Mutating a minibinder against bacterial spermidine synthase

Target, bacterial spermidine synthase (possibly a single domain of it): MKAQIYNWHGWCGETEPDRLRAYYLEALAACGFKVLRIAEHYFTPQGYTALFLLAESHFAIHTFPEHSRTYLELSSCVPLPFARFTADFTADTTPNP

Starting minibinder: SSERLKRLAEILEAHGEQILKASGRIYPGVNDEELERQKREKWQEFVARLEELLADENATEEDFEDAFLDFAMEIMKLVHDEDVKLNQ

Here is the predicted structure of the unmutated complex.
């Protein structure tokens, strides 16, 4: 039986990797997610990707500093922490450009 | 247990499908038959790796998680590289 996945995605104006990683690590924990692993990669000439593996979920950060924006995505098999995340909309600490 | 690992593999496969969908949302201008072939090849390798791990009595949950993270990052590298090429 295939797992049911809830999906949220959006954009924000923050592009600094350390700020994004720290903010979403705390935000996901506050919603009830447990972060198991983080994989990250810095692209050339620019751009950063982080993949947070959560228990039965994943969260992704993809930065585009050349466009002053960041793509964010939460895919989750667990509905209550997901609903808490989407209700809070914790993505944007700065306005989109 | 074997049943716990089977459920983990099912969950990770479903998240792999989400990675493929995200790759199309993030880079919408890179609709290329060759790129889709490369994504399909990576997907097939990922599914085959999960099957290998399910048959391996020494496999751990970390092995399954590594397989997913490697797959997801390879997909993102593929679409990033194509985007750079098309925007140069």
């Amino acid at each position: 039986m295939k797992a049911q996945i809830y999906n949220w995605h959006g954009w924000c104006g923050e592009t600094e990797p350390d700020r994004l990683r720290a903010y979403y690590l705390e935000a996901l924990a506050a919603c009830g997610f447990k972060v198991l692993r983080i994989a990250e990669h810095y692209f050339t000439p620019q751009g950063y990707t982080a993949l947070f593996l959560l228990a039965e979920s994943h969260f992704a950060i993809h930065t585009f500093p050349e466009h002053s924006r960041t793509y964010l995505e939460l895919s989750s098999c667990v509905p209550l922490p997901f609903a808490r995340f989407t209700a809070d909309f914790t993505a944007d600490t700065t306005p989109n450009p | 247990s074997s049943e716990r690992l089977k459920r983990l593999a099912e969950i990770l496969e479903a998240h792999g499908e989400q990675i493929l969908k995200a790759s199309g949302r993030i880079y919408p201008g890179v609709n290329d038959e060759e790129l889709e072939r490369q994504k399909r090849e990576k997907w097939q390798e990922f599914v085959a790796r999960l099957e290998e791990l399910l048959a391996d009595e020494n496999a751990t949950e970390e092995d399954f998680e590594d397989a997913f993270l490697d797959f997801a990052m390879e997909i993102m590298k593929l679409v990033h590289d194509e985007d750079v090429k098309l925007n140069q």

All structures and binding outcomes here are computed, and none has been checked by experiment.

1. D63E is predicted to be neutral, so the starting design remains the running best. This position on the binder's helix 3 makes no steady contact with the target as either aspartate or glutamate. The mutation keeps the negative charge and adds a methylene, but the extra reach finds no partner.

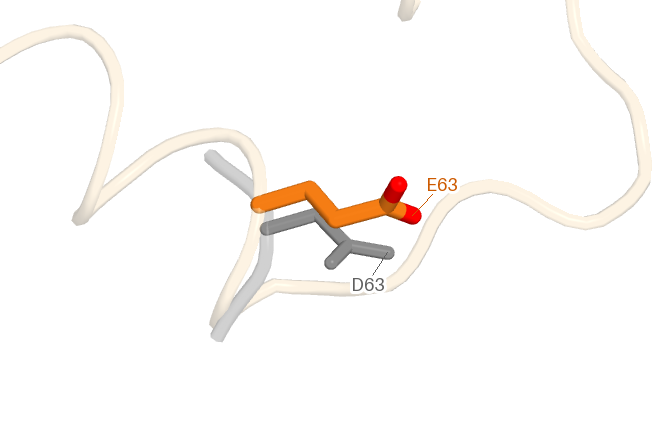
D63E, with no target residue near enough to draw; in the close-ups, the old side chain is gray, the new one orange and target residues blue. In every panel, a dashed line is a polar contact in that particular model; the description keeps to bonds found in a majority of the models.

2. With Q18L, predicted affinity falls, and the mutation is dropped. Q18, on the binder's helix 1, lies against target I5 and S75 and hydrogen bonds to target N7. Leucine keeps only the I5 contact, and binder A14 also comes away from I5. A likely reason for the decline is that this partly polar patch suits an amide better than a branched hydrocarbon that cannot hydrogen bond.

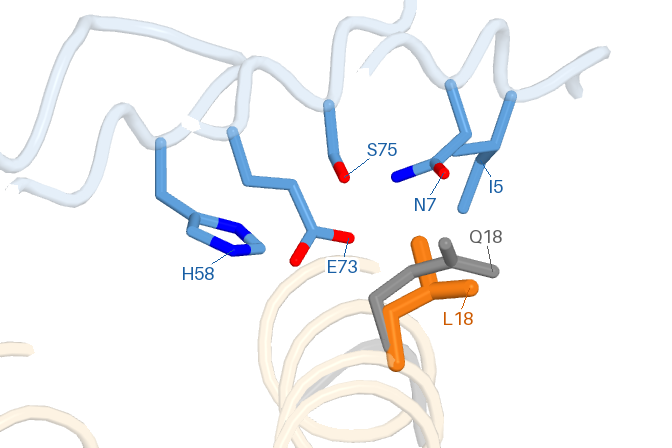
Q18L with target I5, N7, H58, E73 and S75.

3. M76F comes out ahead in the prediction and becomes the running best. On the binder's helix 3, methionine touches target H62, while phenylalanine holds that contact and also reaches target L51. The broad, rigid ring probably covers the space between the leucine and the histidine more fully than a slim, flexible chain can.

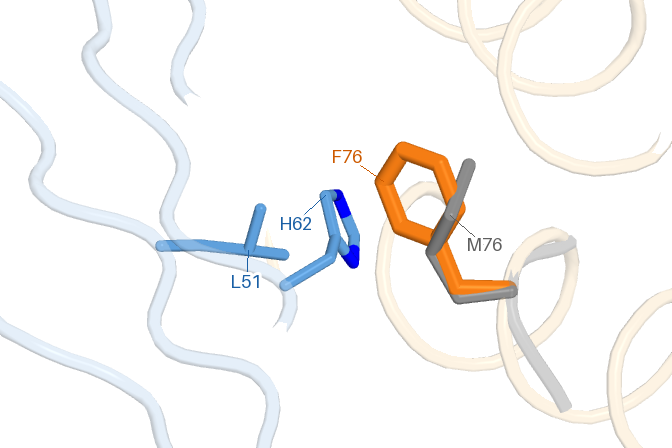
M76F beside target L51 and H62.

4. Q18L, now on the F76 background, is again predicted to be deleterious and is discarded. As before, leucine stays against target I5 but gives up S75 and the hydrogen bond to N7. This time binder H15 also loses touch with target C77. The side effects differ between the two steps while the local loss repeats, which points to glutamine's own contacts as the cause.

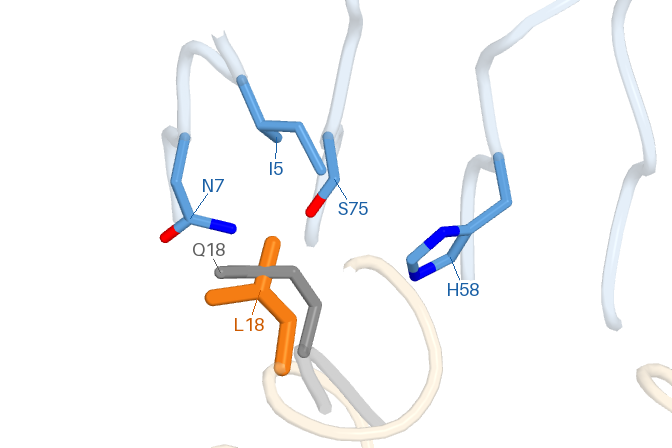
Q18L with target I5, N7, H58 and S75.

5. H80Y leaves predicted affinity about where it was, and the running best keeps histidine. Toward the end of the binder's helix 3, H80 rests on target F43 and hydrogen bonds to the backbone of target Q46. Tyrosine does both and adds packing and a backbone hydrogen bond with target T44. These extra contacts with the loop bring no evident benefit.

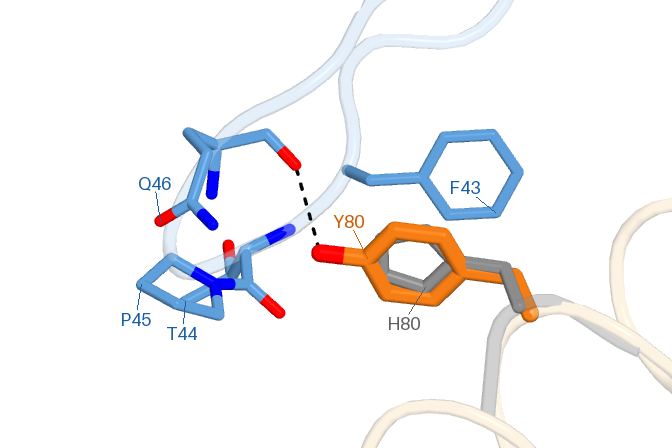
H80Y next to target F43, T44, P45 and Q46.

6. E62A is predicted to be neutral and is not kept. E62, on the binder's helix 3, only grazes target R37, and the same is true of alanine. A glutamate near an arginine can look important, but this one forms no salt bridge, which may be why its charge is dispensable.

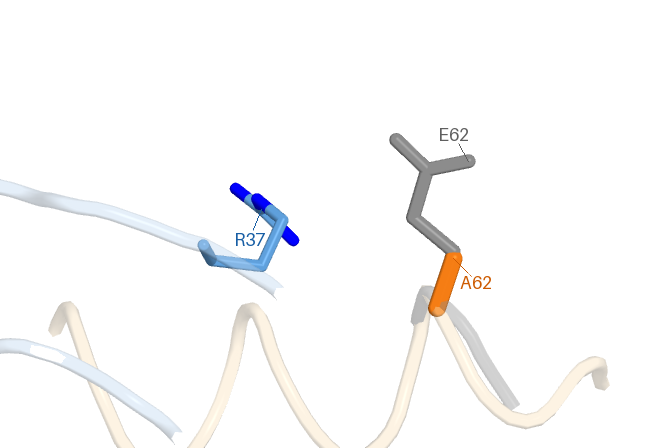
E62A near target R37.

7. Y27I comes out level in the prediction, so tyrosine stays. In the binder's loop after helix 1, Y27 leans on target F64, whereas isoleucine has no lasting contact. Elsewhere, binder A22, A72 and F76 pick up target Y71, L51 and T49, respectively, while binder I26 leaves target H62. These shifts may offset the loss of the aromatic pairing.

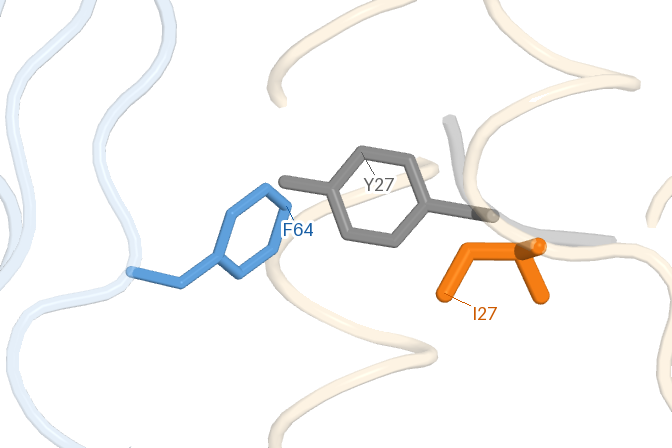
Y27I alongside target F64.

8. A14L is predicted to bind more tightly and is carried forward with F76. Alanine on the binder's helix 1 touches target I5, while leucine in this model reaches target A3 instead, and binder H15 loses its contact with target C77. The contacts alone do not explain the gain. Plausibly the larger side chain, which also sits well in a helix, covers more of the nonpolar surface near the target's N-terminus.

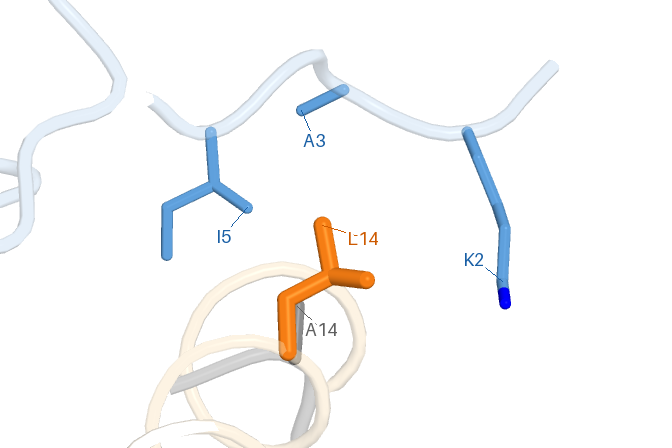
A14L with target K2, A3 and I5.

9. Predicted affinity falls sharply with M73N, which is rejected. M73, on the binder's helix 3, stretches across target A39, E40, H41, T49 and L51, and asparagine holds none of these contacts. Binder K77 also loses target H41, though binder A72 gains L51. The short, polar amide seems unable to cover the stretch of sheet that methionine's long nonpolar chain occupies.

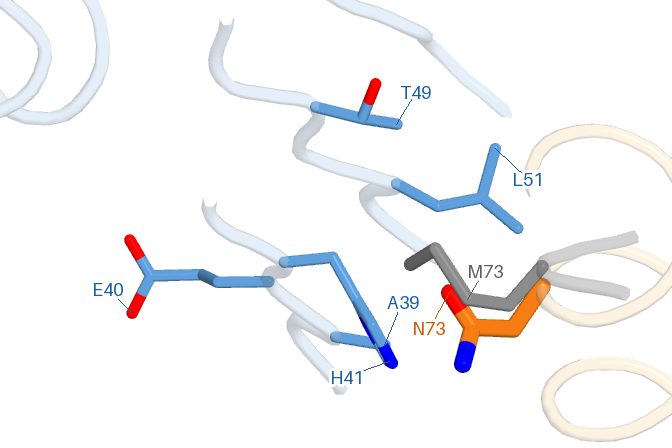
M73N with target A39, E40, H41, T49 and L51.

10. E17R is predicted to be neutral, and the running best is unchanged. Neither glutamate nor arginine at this spot on the binder's helix 1 engages the target consistently. That even a charge reversal goes unnoticed suggests the side chain lies outside the working interface.

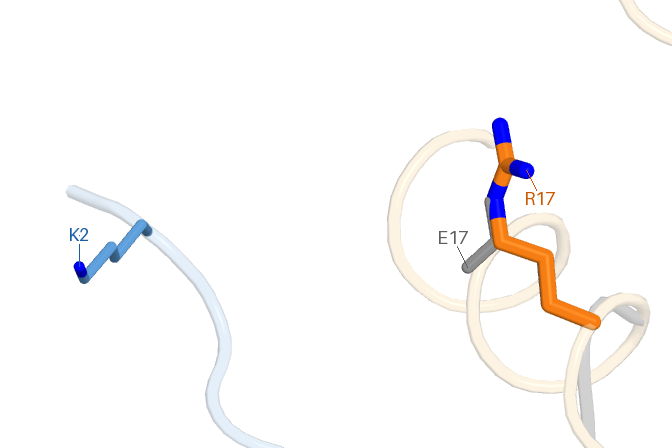
E17R in the vicinity of target K2.

11. F76M comes out behind in the prediction, so phenylalanine stays. Restoring methionine on the binder's helix 3 preserves the contact with target H62 but loses target L51. This mirrors step 3, now with L14 present, and strengthens the inference that spanning L51 and H62 is what makes the ring useful.

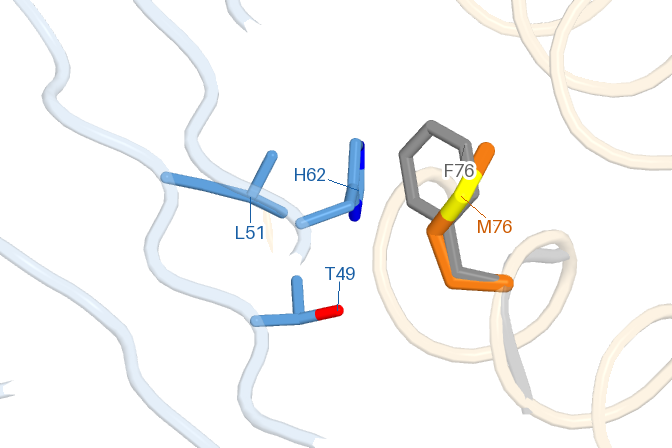
F76M with target T49, L51 and H62.

12. With E62I, predicted affinity holds steady, and the mutation is left out. Isoleucine on the binder's helix 3 brushes target R37 as lightly as glutamate does. Together with step 6, this shows acidic, small and branched nonpolar side chains faring alike, as expected of a position on the fringe of the interface.

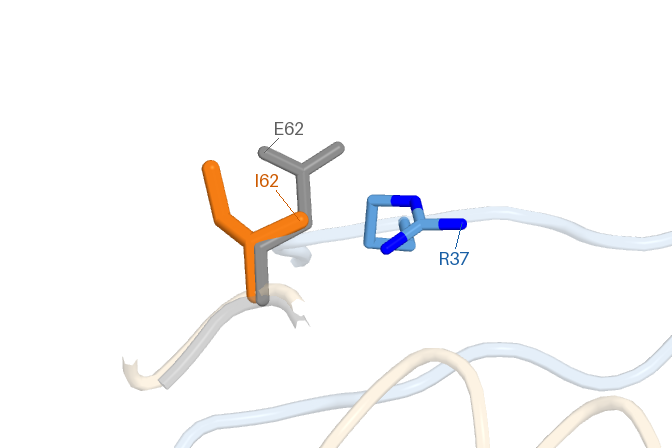
E62I near target R37.

13. E10A is predicted to be neutral and is not adopted. On the binder's helix 1, glutamate makes only glancing contact with target K2 and A3, and alanine makes none that persists. Binder R7 forms a salt bridge with target E56 in this model, but that pairing, also present in the starting design, brings no net gain.

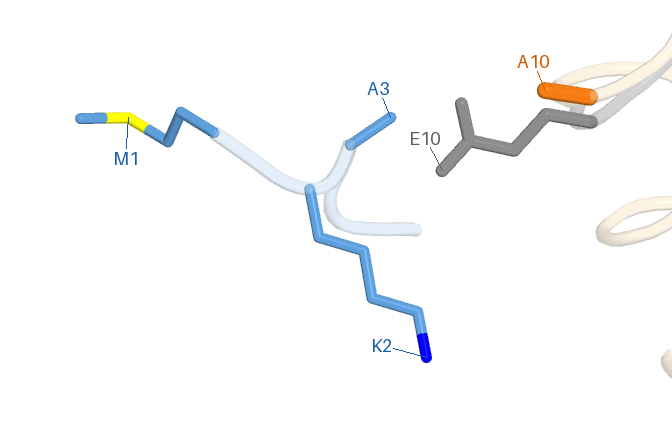
E10A with target M1, K2 and A3.

14. D66N ends up even with the running best in the prediction, so aspartate is retained. D66, on the binder's helix 3, forms a salt bridge with target R37, and asparagine replaces it with a hydrogen bond to the same arginine. An uncharged polar partner appears sufficient, perhaps because neighboring binder E65 can still supply the negative charge.

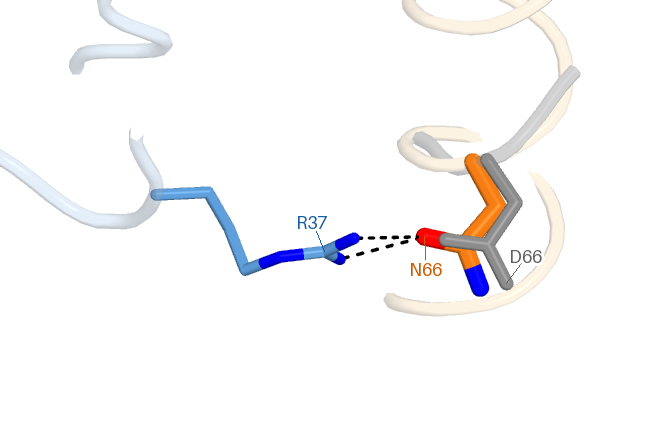
D66N beside target R37.

15. H80Y, this time with L14 in place, is again predicted to be neutral and is set aside. Tyrosine keeps histidine's contacts with target F43 and the Q46 backbone and adds the same interactions with target T44, while binder V84 slips off target P45. Either ring seems adequate against this loop.

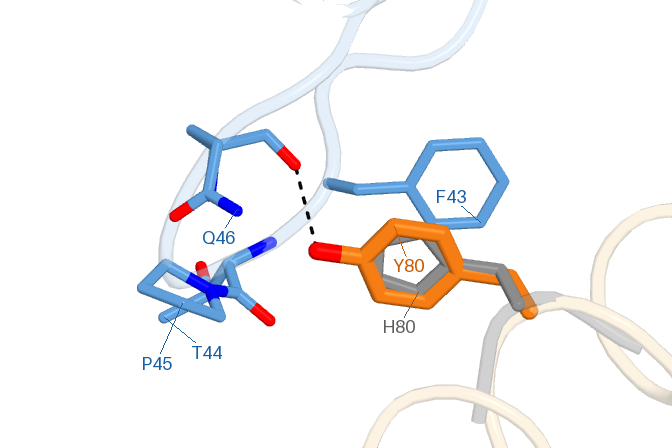
H80Y with target F43, T44, P45 and Q46.

16. Predicted affinity rises with A22Y, which joins L14 and F76 in the running best. Alanine on the binder's helix 1 scarcely reaches target Y71 and E73, whereas tyrosine packs against target N7 and E73. The surroundings adjust too: binder R25 moves its hydrogen bond from target Y71 to N7, and binder Q18 gives up its own bond to N7. Binder H15 gains packing with target E56 and C77, while binder L69 loses target L53. The ring probably fills space that alanine leaves empty over this polar part of the sheet, though the rearrangement may contribute.

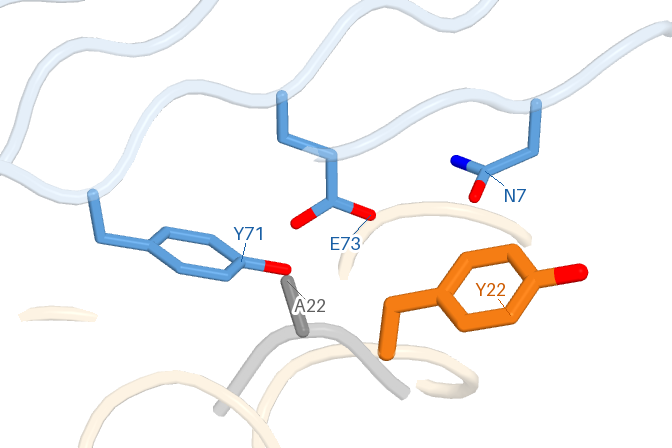
A22Y with target N7, Y71 and E73.

17. I26A is predicted to be neutral, and isoleucine stays. At the end of the binder's helix 1, I26 contacts target H62 and Y71, while alanine sits against target F64 and Y71. Binder Q18 regains its hydrogen bond to target N7, and binder R25 loses both its bond to N7 and its salt bridge with target E73. Isoleucine's bulk appears optional, since a methyl group still meets these aromatic residues.

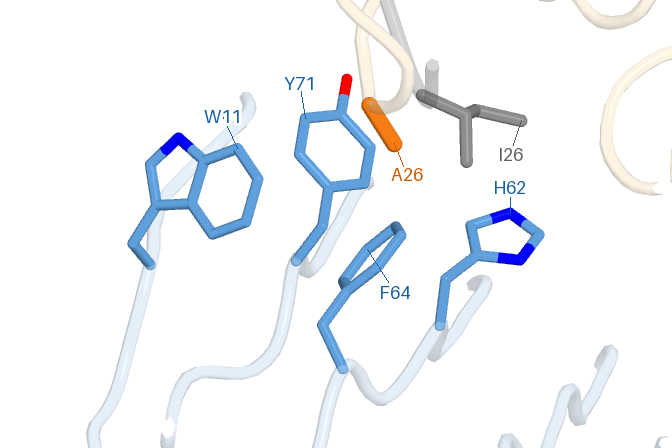
I26A with target W11, H62, F64 and Y71.

18. M73I is predicted to bind much more weakly and is discarded. Here methionine on the binder's helix 3 covers target A39, E40 and T49, but isoleucine reaches only A39. Helix 1 also loosens, with binder Q18 leaving target S75 and binder R25 losing its polar links to target N7 and E73. Since nonpolar isoleucine and polar asparagine both do so poorly, methionine's length and unbranched flexibility probably matter more than hydrophobicity alone.

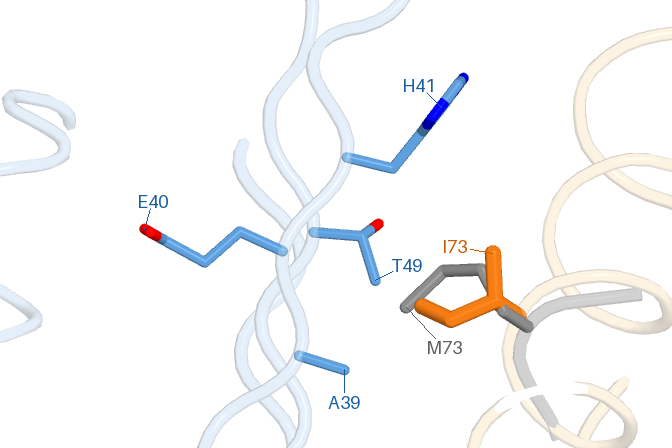
M73I with target A39, E40, H41 and T49.

19. Y27L is predicted to be deleterious, so the running best keeps tyrosine. In the binder's loop, leucine touches target F64 just as tyrosine does, so the contacts do not account for the decline. Isoleucine lost that contact in step 7 yet was neutral, albeit on an earlier background, so one cannot conclude that an aromatic ring is required.

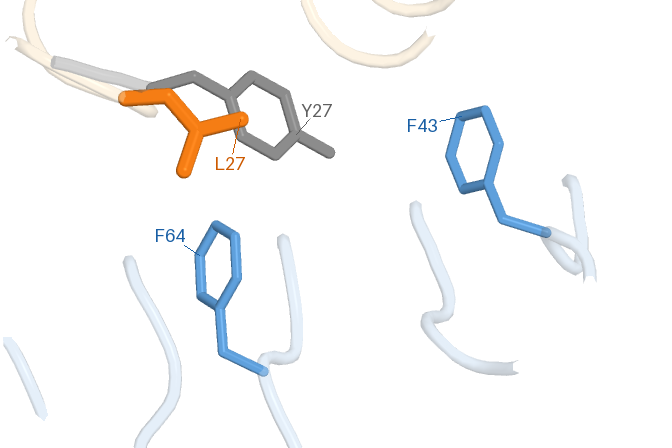
Y27L with target F43 and F64.

The best design overall is A14L/A22Y/M76F. It comes out far ahead of the starting design in the prediction, and its interface is modelled with confidence.

Final sequence: SSERLKRLAEILELHGEQILKYSGRIYPGVNDEELERQKREKWQEFVARLEELLADENATEEDFEDAFLDFAMEIFKLVHDEDVKLNQ

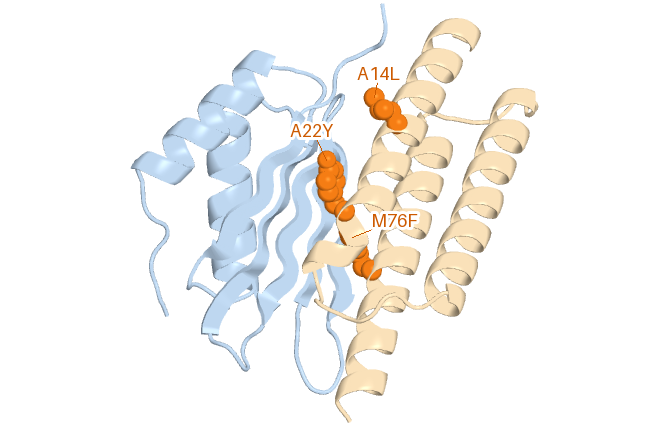
The whole final complex, with the target in pale blue, the binder in pale orange and the side chains that differ from the start as orange spheres.

The predictions favor a binder that lays helices 1 and 3 across the target's sheet and covers it with side chains of the right shape. On helix 3, they favor a long, unbranched methionine at binder position 73, over target A39, E40 and T49, and a phenylalanine at 76, spanning target L51 and H62. On helix 1, they favor leucine at 14 near target A3 and I5 (it rests on I5 in the final model), glutamine at 18 against I5 and S75, and tyrosine at 22 against N7 and E73. Q18 has no hydrogen bond to N7 in the final model, so its value may lie partly in its fit.

Binder H15, I19 and F68 gather around target H58, binder L69 lies on target A39 and L51, and binder R25 and E65 pair with target E73 and R37, respectively. None of these binder residues was mutated, so their importance is inferred from the models alone.

The edges are more forgiving in the predictions. Binder position 66 accepts an acid or an amide opposite target R37, 80 accepts histidine or tyrosine against target F43, and 26 tolerates alanine. The changes tried at 10, 17, 62 and 63 offer nothing. What the predictions disfavor is leucine at 18 or 27, a return to methionine at 76 and, most strongly, a shorter polar or branched side chain in place of M73.